# Antibody substitutions against a Bacteroidota helicase-associated domain

Target, a helicase-associated domain-containing protein from Bacteroidota: MTQYKIDKLELLGIDWSIYVRPGWEKQYEELVRFKKKNGHCRVPQKFKENKSLANWVSIQRRDKYKLSEEQIEKLNAVGFIWKVLKR

Starting antibody Fv, each chain numbered sequentially: VH: EVQLLESGGGVVQPGGSLRLSCAASGFTSRYYEMNWVRQAPGRGLEWVSAILMNPTQTYYADSVKGRFTISRDNSKNTLYLQMNSLRAEDTAVYYCAKNEYDKDSGSSGDAMAYWGQGTLVTVSS VL: DIVMTQSPLSLPVTPGEPASISCRSSQSLLDDDGKIYLDWYLQKPGQSPQLLIYLASNRASGVPDRFSGSGSGTDFTLKISRVEAEDVGVYYCMQSLYAPLTFGQGTRLEIK

In silico complex, binder last:
């Protein structure tokens, strides 16, 4: 379910706080698994092992102004990296 | 309307400390990348520090690492720069700046779209 | 640190004439996402800096269309198609791909 469909369901009065985007929580769980395996949240931009997670991470950084307070706090709790600067 | 107001500048001796404040209004600063940028008299711009939406994720210019600390008080919607072990070369006008996103392009281009008027720090014996 | 080199450093211009400012980076500013992390700022006399161009070629909100940005890799250009008196000030390029963020040394645009 896309962000657009989630936004339309919210217009119908559905409780937004429990209706996190259908794929969002699943991808957050993938990020948690990545962190548990690797010790950090630095998902490679071109991550062949899980291209969906890499794309999702990029989208969260791009669209951070659309995130709820709950989503931001969950990302902060896992150590999500908001900006990837090169050295 | 987005507004940023810096304060806390002044005259201090080398080795001294100052804390700069940037009072934000018209937006919730917690949800944005915030920056300090300085300009020595008659000189160009120099980026100093940034703080991200996760306040433990901070960046510093090499010239200030270990001496300056960027922080944010969400209850006051205020950005801070704690400056310790000040040197003459730290003399500058200090600006705070707020990043913004281009919603129309869906771009991750985080550029400093809003700036305060600056506060002057003079380090002189 | 990424060095940003501007040319010219001083640019006297007759009103109504075009102007062009060059910026060169010591490393490519093109990332794997296809975007070029180069911004332009203007500081008018006595004012704070203001954003003109982000991601090499996108005009910031409220910036007149006489301003345009272009470039690739390491070489970038800001153009003003017809200079107006209000365009006077110092122009800075800045890269936002590498830590620390770095500015060019500035180009002072003046009416001659």
């Amino acid at each position: 379910m896309t962000q657009y469909k989630i936004d339309k369901l919210e217009l119908l009065g559905i409780d937004w706080s429990i209706y996190v985007r259908p794929g969002w929580e699943k991808q957050y769980e993938e990020l948690v698994r990545f962190k548990k395996k690797n010790g950090h949240c630095r998902v490679p931009q071109k991550f062949k092992e899980n291209k969906s997670l890499a794309n999702w991470v990029s989208i969260q950084r791009r669209d951070k102004y659309k995130l709820s307070e709950e989503q931001i706090e969950k990302l902060n709790a896992v150590g999500f990296i908001w900006k990837v600067l090169k050295r | 309307e987005v507004q940023l107001l810096e304060s806390g500048g002044g005259v201090v001796q080398p080795g001294g400390s100052l804390r700069l404040s940037c009072a934000a209004s018209g937006f919730t600063s917690r949800y944005y990348e915030m920056n300090w940028v300085r300009q020595a008299p008659g000189r160009g711009l120099e980026w100093v520090s940034a703080i991200l939406m996760n306040p433990t994720q901070t960046y510093y210019a090499d010239s200030v690492k270990g001496r300056f600390t960027i922080s944010r008080d969400n209850s006051k919607n205020t950005l801070y720069l704690q400056m310790n072990s000040l040197r003459a070369e730290d003399t500058a006008v200090y600006y705070c700046a707020k990043n913004e996103y281009d919603k129309d392009s869906g771009s991750s281009g985080d550029a400093m779209a809003y700036w305060g008027q600056g506060t002057l720090v003079t380090v002189s014996s | 640190d990424i060095v940003m080199t501007q040319s010219p450093l001083s640019l006297p211009v007759t009103p109504g004439e075009p102007a062009s400012i060059s910026c060169r980076s010591s490393q490519s500013l093109l990332d794997d996402d296809g975007k070029i992390y180069l911004d332009w700022y203007l500081q008018k006399p006595g004012q704070s800096p203001q954003l003109l161009i982000y991601l090499a070629s996108n005009r910031a909100s409220g910036v007149p269309d006489r301003f345009s940005g272009s470039g690739s890799g390491t070489d970038f250009t800001l153009k003003i198609s017809r200079v107006e008196a209000e365009d006077v000030g110092v122009y800075y390029c800045m890269q936002s791909l590498y830590a620390p963020l770095t500015f060019g040394q500035g180009t002072r645009l003046e009416i001659k």

All structures and outcomes here come from computation, and no affinity has been measured.

## The light chain and the heavy-chain loops

What does light Asp31Tyr do to the starting design, our first template?

Prediction: It is strongly deleterious. Light Asp31 forms a salt bridge with target Lys86, which neutral tyrosine cannot replace. That loss may explain why the mutant has no reliable modelled placement.

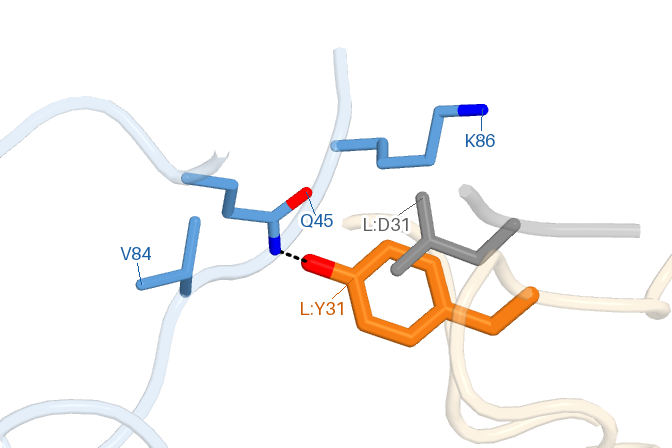
Light Asp31Tyr near target Gln45, Val84 and Lys86, with the old side chain gray, the new one orange and target residues blue. Here and below, any dashes link polar atoms that lie close in one sampled model; the discussion ignores those that don't recur across predictions.

How does heavy Glu33Arg + heavy Tyr101Phe + light Ala99Ile fare?

Prediction: Predicted binding is greatly reduced, and the pose is uncertain. In the template, heavy Glu33 pairs with target Lys83, heavy Tyr101 touches target Lys64 and Tyr65, and light Ala99 lies against target Leu85. Charge repulsion or crowding could be responsible.

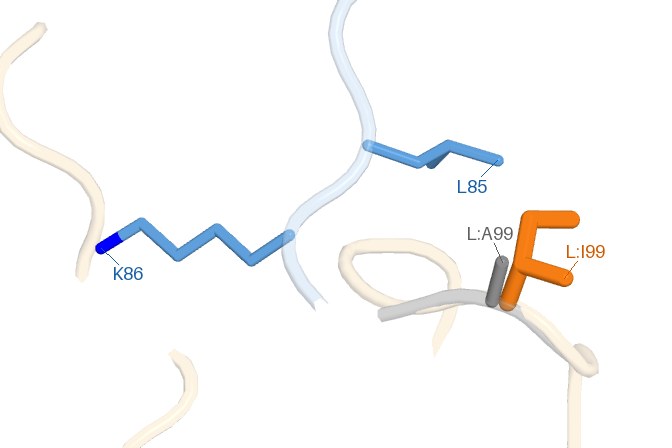
Light Ala99Ile near target Leu85 and Lys86, overlaid on the earlier pose.

What about heavy Glu100Asp + heavy Tyr101Arg?

Prediction: The pair is beneficial and becomes the template. Heavy Asp100 grazes target Tyr65, whereas the glutamate had no stable contact. Heavy Arg101 gives up target Lys64 but stays against Tyr65, whose ring may suit a flat, cationic group. Neither substitution can be credited alone.

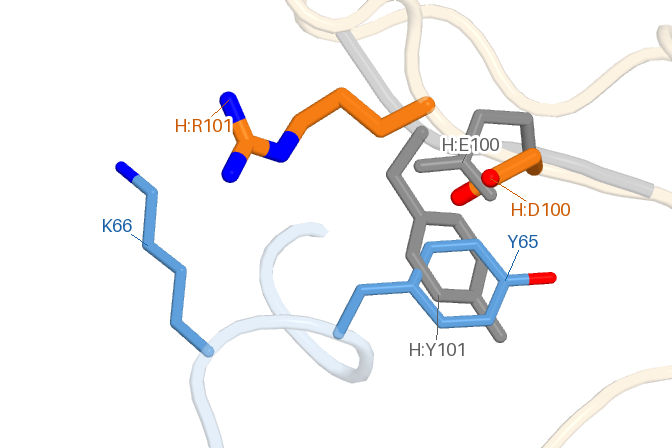
Heavy Tyr101Arg + heavy Glu100Asp near target Tyr65 and Lys66, with the old binder overlaid on the new pose.

## Heavy CDR2 and the surrounding loops

What follows from heavy Asn54His + heavy Gln57Asp + light Tyr98Asn?

Prediction: The calculation strongly disfavors this mutant and cannot place it reliably. Heavy Gln57 hydrogen-bonds to the backbone of target Phe80 and Trp82, which a shorter aspartate may not reach. Heavy Asn54 against target Asn76 and light Tyr98 against target Lys86 also change, so the cause is unresolved.

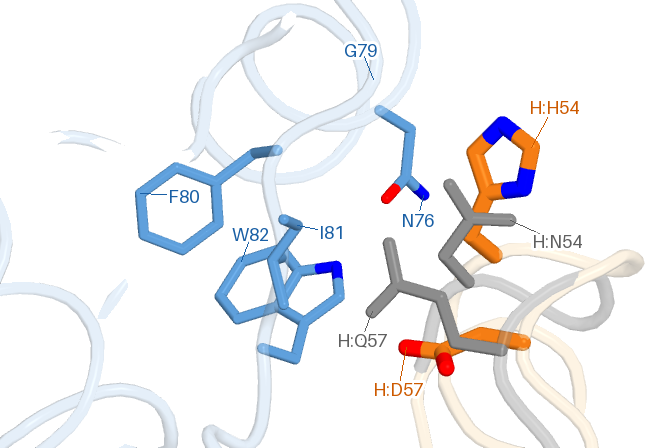
Heavy Gln57Asp + heavy Asn54His near target Asn76, Phe80 and Trp82.

How does heavy Leu52Lys + heavy Tyr59His + light Tyr98Ala compare?

Prediction: It is expected to be a much weaker binder, with no dependable pose. Heavy Lys52 puts positive charge where leucine meets target Trp82 and Lys83. The smaller replacements may also lose heavy Tyr59's hydrogen bond to the target Lys83 backbone and light Tyr98's contact with target Lys86.

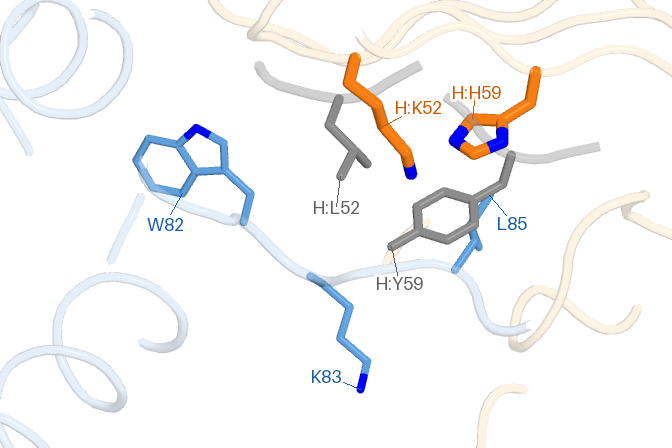
Heavy Tyr59His + heavy Leu52Lys near target Trp82, Lys83 and Leu85.

What is the effect of heavy Asn99Gly + light Asp32Ser?

Prediction: The predicted effect is negative. Faint contacts vanish, those of heavy Asn99 with target Tyr65 and Lys83, and of light Asp32 with target Gln45. Heavy Leu52 also leaves target Trp82, and heavy Met53 leaves target Lys64, suggesting that peripheral residues help position their neighbors.

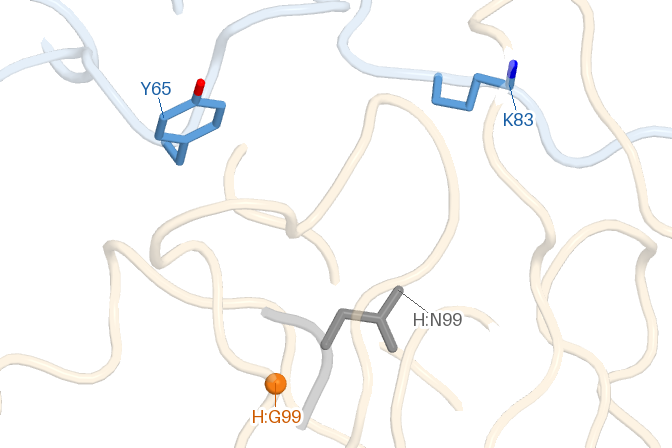
Heavy Asn99Gly near target Tyr65 and Lys83.

## The target's helical face and its flanks

What happens with heavy Tyr31His + heavy Met53Phe + light Leu97Glu?

Prediction: Predicted binding is improved, and this mutant is the new template. Heavy His31 hydrogen-bonds to target Glu69, where tyrosine bonded to Glu73. Heavy Phe53 keeps methionine's contacts with target Lys64, Ile72 and Trp82 and adds Tyr65. Light Glu97 trades a backbone hydrogen bond with target Lys86 for a salt bridge. Any of these could contribute.

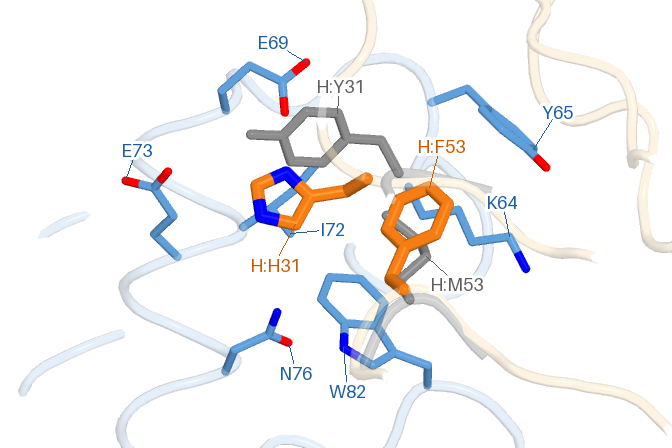
Heavy Met53Phe + heavy Tyr31His near target Tyr65, Glu69, Ile72 and Trp82.

How does heavy Phe53Trp + light Lys35Asn + light Glu97Leu perform?

Prediction: It is strongly deleterious. Light position 35 has no stable target contact either way, and light Leu97 forfeits the salt bridge to target Lys86. Heavy Trp53 keeps phenylalanine's partners, but heavy Arg30 and His31 lose contacts with target Glu69, perhaps displaced by the larger ring.

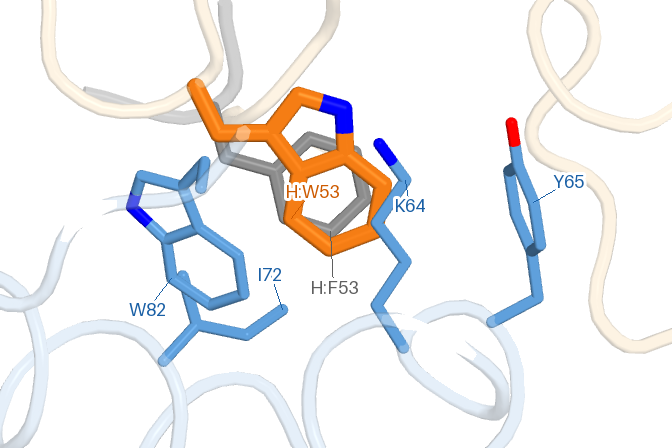
Heavy Phe53Trp near target Lys64, Tyr65, Ile72 and Trp82.

What comes of heavy Arg30Asn + heavy Arg101Tyr + heavy Asp110Gly?

Prediction: Predicted binding falls sharply, and the pose is unreliable. The mutant removes the charges that pair heavy Arg30 with target Glu73 and heavy Asp110 with target Lys83. Those losses plausibly matter, although restoring heavy Tyr101 beside target Tyr65 may too.

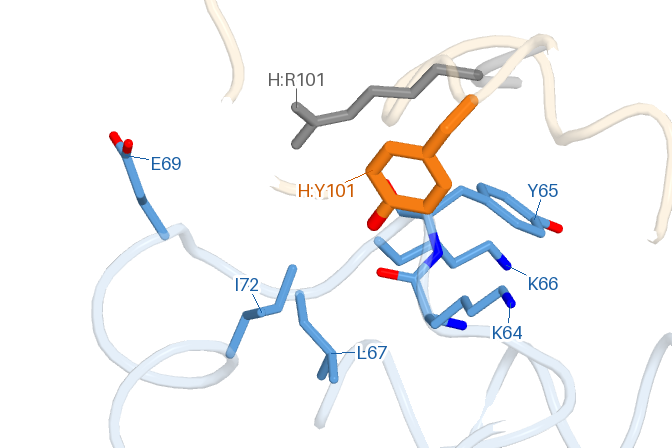
Heavy Arg101Tyr near target Lys64, Tyr65 and Glu69.

What about heavy His31Gly + heavy Asp100Val + light Asp33Tyr?

Prediction: The calculation disfavors it. Heavy Gly31 loses the hydrogen bond to target Glu69 and only brushes that helix, while heavy Val100 loses the backbone hydrogen bond to target Tyr65 seen in this template. Light Tyr33 newly reaches target Asn55 and Ser58, apparently without compensating.

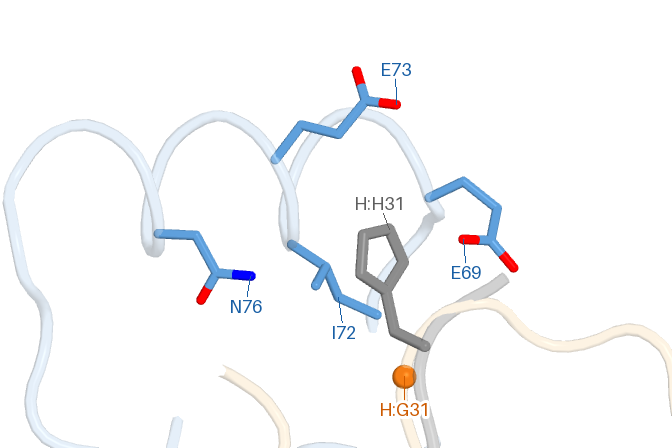
Heavy His31Gly near target Glu69, Ile72 and Glu73.

What does heavy Asp100Asn do?

Prediction: It is expected to be a weaker binder. Asparagine is nearly the same shape, yet the backbone hydrogen bond to target Tyr65 fades to a glancing contact. Aspartate's charge and short reach may together hold the loop in position.

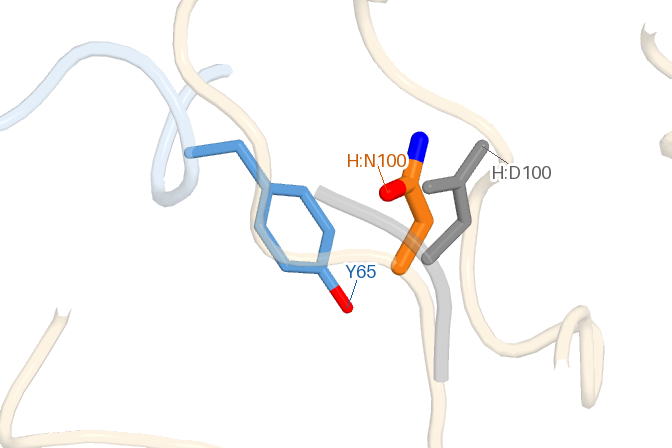
Heavy Asp100Asn near target Tyr65.

## Around target residues 80 to 87

How does heavy Leu52Ile + heavy Gln57Leu fare?

Prediction: The predicted effect is strongly negative, with no trustworthy pose. Leucine cannot reproduce heavy Gln57's hydrogen bonds to the target Phe80 and Trp82 backbone. Isoleucine's branching at heavy 52 may also fit poorly against target Trp82.

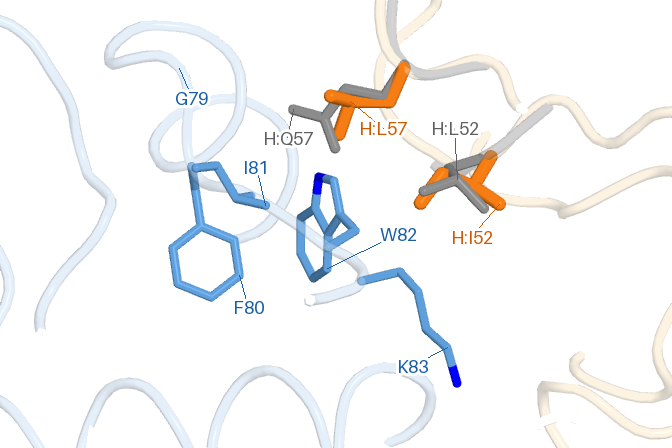
Heavy Gln57Leu + heavy Leu52Ile near target Phe80, Trp82 and Lys83, overlaid on the earlier pose.

What is the effect of light Ser96Val?

Prediction: It is about neutral, and the template stays. A backbone hydrogen bond to target Lys83 gives way to slight contact with target Lys83 and Leu85, while heavy Leu52 regains Lys83. The hydrogen bond appears dispensable.

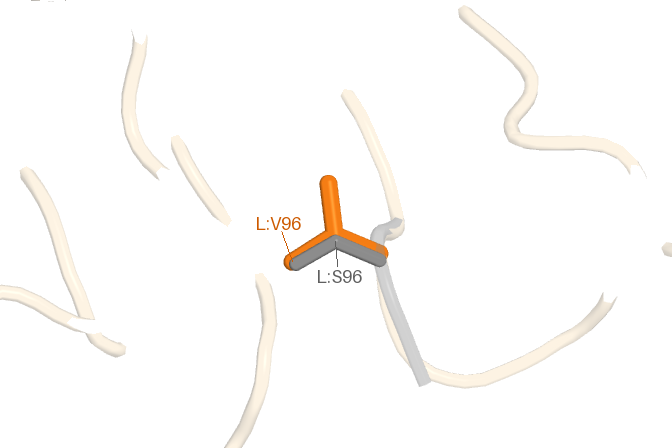
Light Ser96Val, with no target residue close enough to draw.

What happens with heavy Arg101Ser + heavy Gly106Lys + light Tyr98Val?

Prediction: Predicted binding is much reduced. Heavy Ser101 still meets target Tyr65, and heavy Lys106 loses glycine's faint contact with target Lys66. Light Val98 keeps target Lys86 but not Arg87. Smaller side chains at heavy 101 and light 98 may cover the target less well.

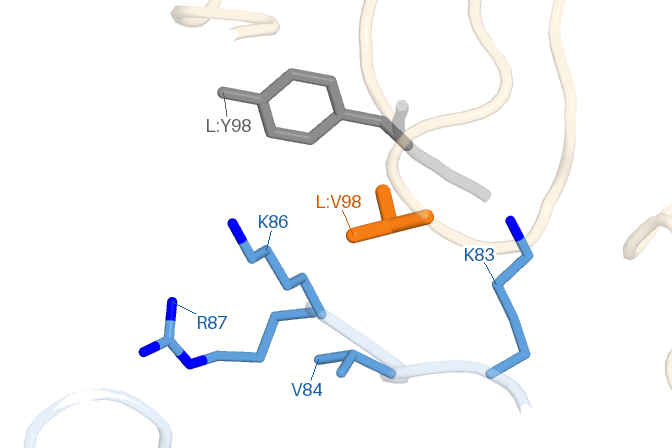
Light Tyr98Val near target Lys83, Lys86 and Arg87.

How does heavy Arg30Phe + heavy Asp102Asn + light Tyr98Leu compare?

Prediction: It is strongly disfavored by the calculation. Heavy Phe30 loses the salt bridge to target Glu73, while heavy 102 remains marginal at target Tyr65. Light Leu98 only skims target Lys83 and Lys86, and light Ala99 leaves target Leu85. Either end of the interface could be responsible.

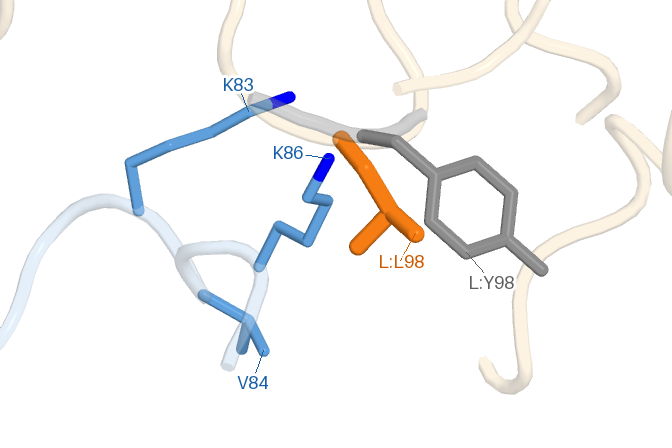
Light Tyr98Leu near target Lys83 and Lys86, with the old binder overlaid on the new pose.

What does light Tyr98Phe do?

Prediction: It is beneficial and is carried into the template. The ring stays against target Lys86 but no longer meets Arg87. The contacts do not explain the gain, though the hydroxyl appears unnecessary.

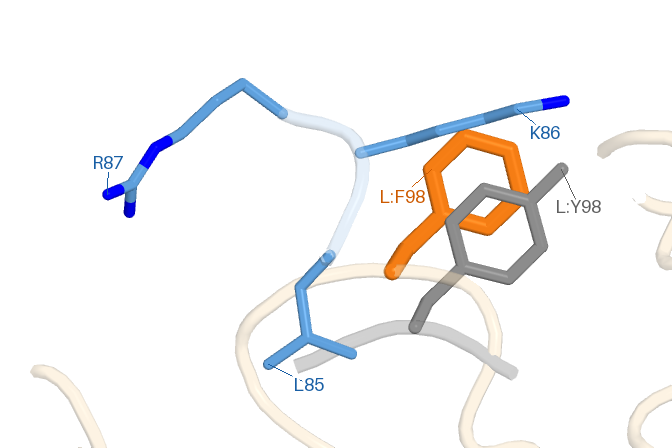
Light Tyr98Phe near target Leu85, Lys86 and Arg87.

## Heavy CDR1

What follows from heavy His31Phe?

Prediction: It is expected to be a far weaker binder. Phenylalanine still lies against target Glu69, Ile72 and Glu73 but cannot hydrogen-bond to Glu69, and heavy Arg30 loses that residue too. This acidic patch seems to prefer a polar ring such as histidine or tyrosine.

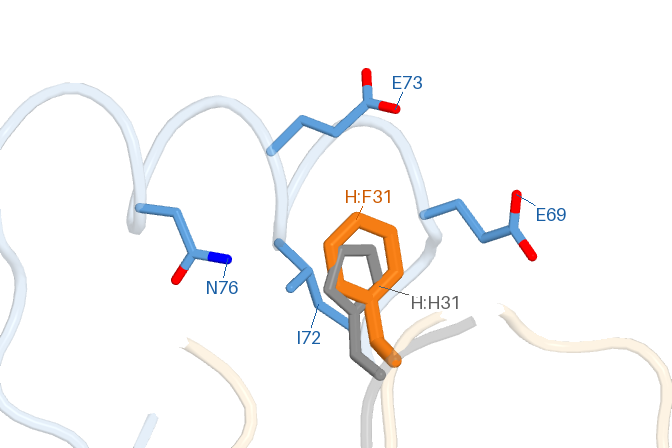
Heavy His31Phe near target Glu69, Ile72 and Glu73.

## The whole interface

The best design carries heavy Tyr31His + Met53Phe + Glu100Asp + Tyr101Arg and light Leu97Glu + Tyr98Phe. Its modelled interface is confident, and its predicted binding is far better than the starting design's.

Final sequence: VH: EVQLLESGGGVVQPGGSLRLSCAASGFTSRHYEMNWVRQAPGRGLEWVSAILFNPTQTYYADSVKGRFTISRDNSKNTLYLQMNSLRAEDTAVYYCAKNDRDKDSGSSGDAMAYWGQGTLVTVSS VL: DIVMTQSPLSLPVTPGEPASISCRSSQSLLDDDGKIYLDWYLQKPGQSPQLLIYLASNRASGVPDRFSGSGSGTDFTLKISRVEAEDVGVYYCMQSEFAPLTFGQGTRLEIK

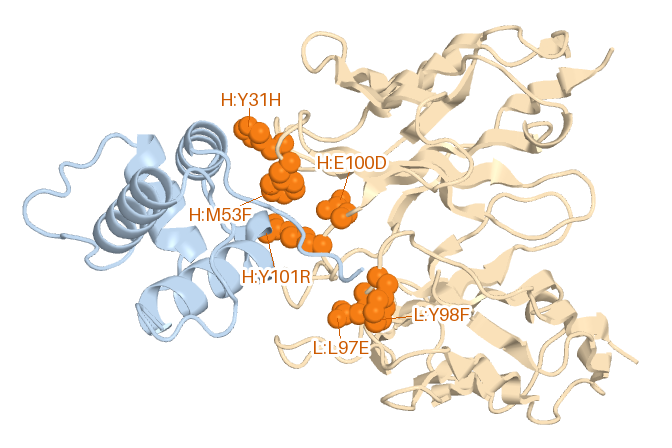
The final complex, with the target pale blue, the binder pale orange and side chains that differ from the start as orange spheres.

The predictions favor complementary charges: heavy Arg30 at target Glu73, heavy Glu33 at target Lys64, heavy Asp110 at target Lys83, and light Glu97 at target Lys86, with light Asp31 retained. They favor heavy Phe53 among target Lys64, Tyr65, Ile72 and Trp82, heavy Leu52 against target Trp82, and heavy Arg101 beside target Tyr65. Heavy Gln57 and Tyr59 supply hydrogen bonds to the target backbone, and light Ala99 and Leu101 cover target Leu85. Many of these preferences rest on combined substitutions or modelled contacts alone.

Single substitutions give the clearest guidance. The predictions favor histidine at heavy 31 to hydrogen-bond with target Glu69, aspartate at heavy 100, and phenylalanine at light 98 against target Lys86, while light 96 tolerates valine. They disfavor a nonpolar ring at heavy 31 and loss of the acid at light 31 or heavy 100. Less certainly, they argue against replacing heavy Gln57, enlarging heavy Phe53 or removing the ring at light 98.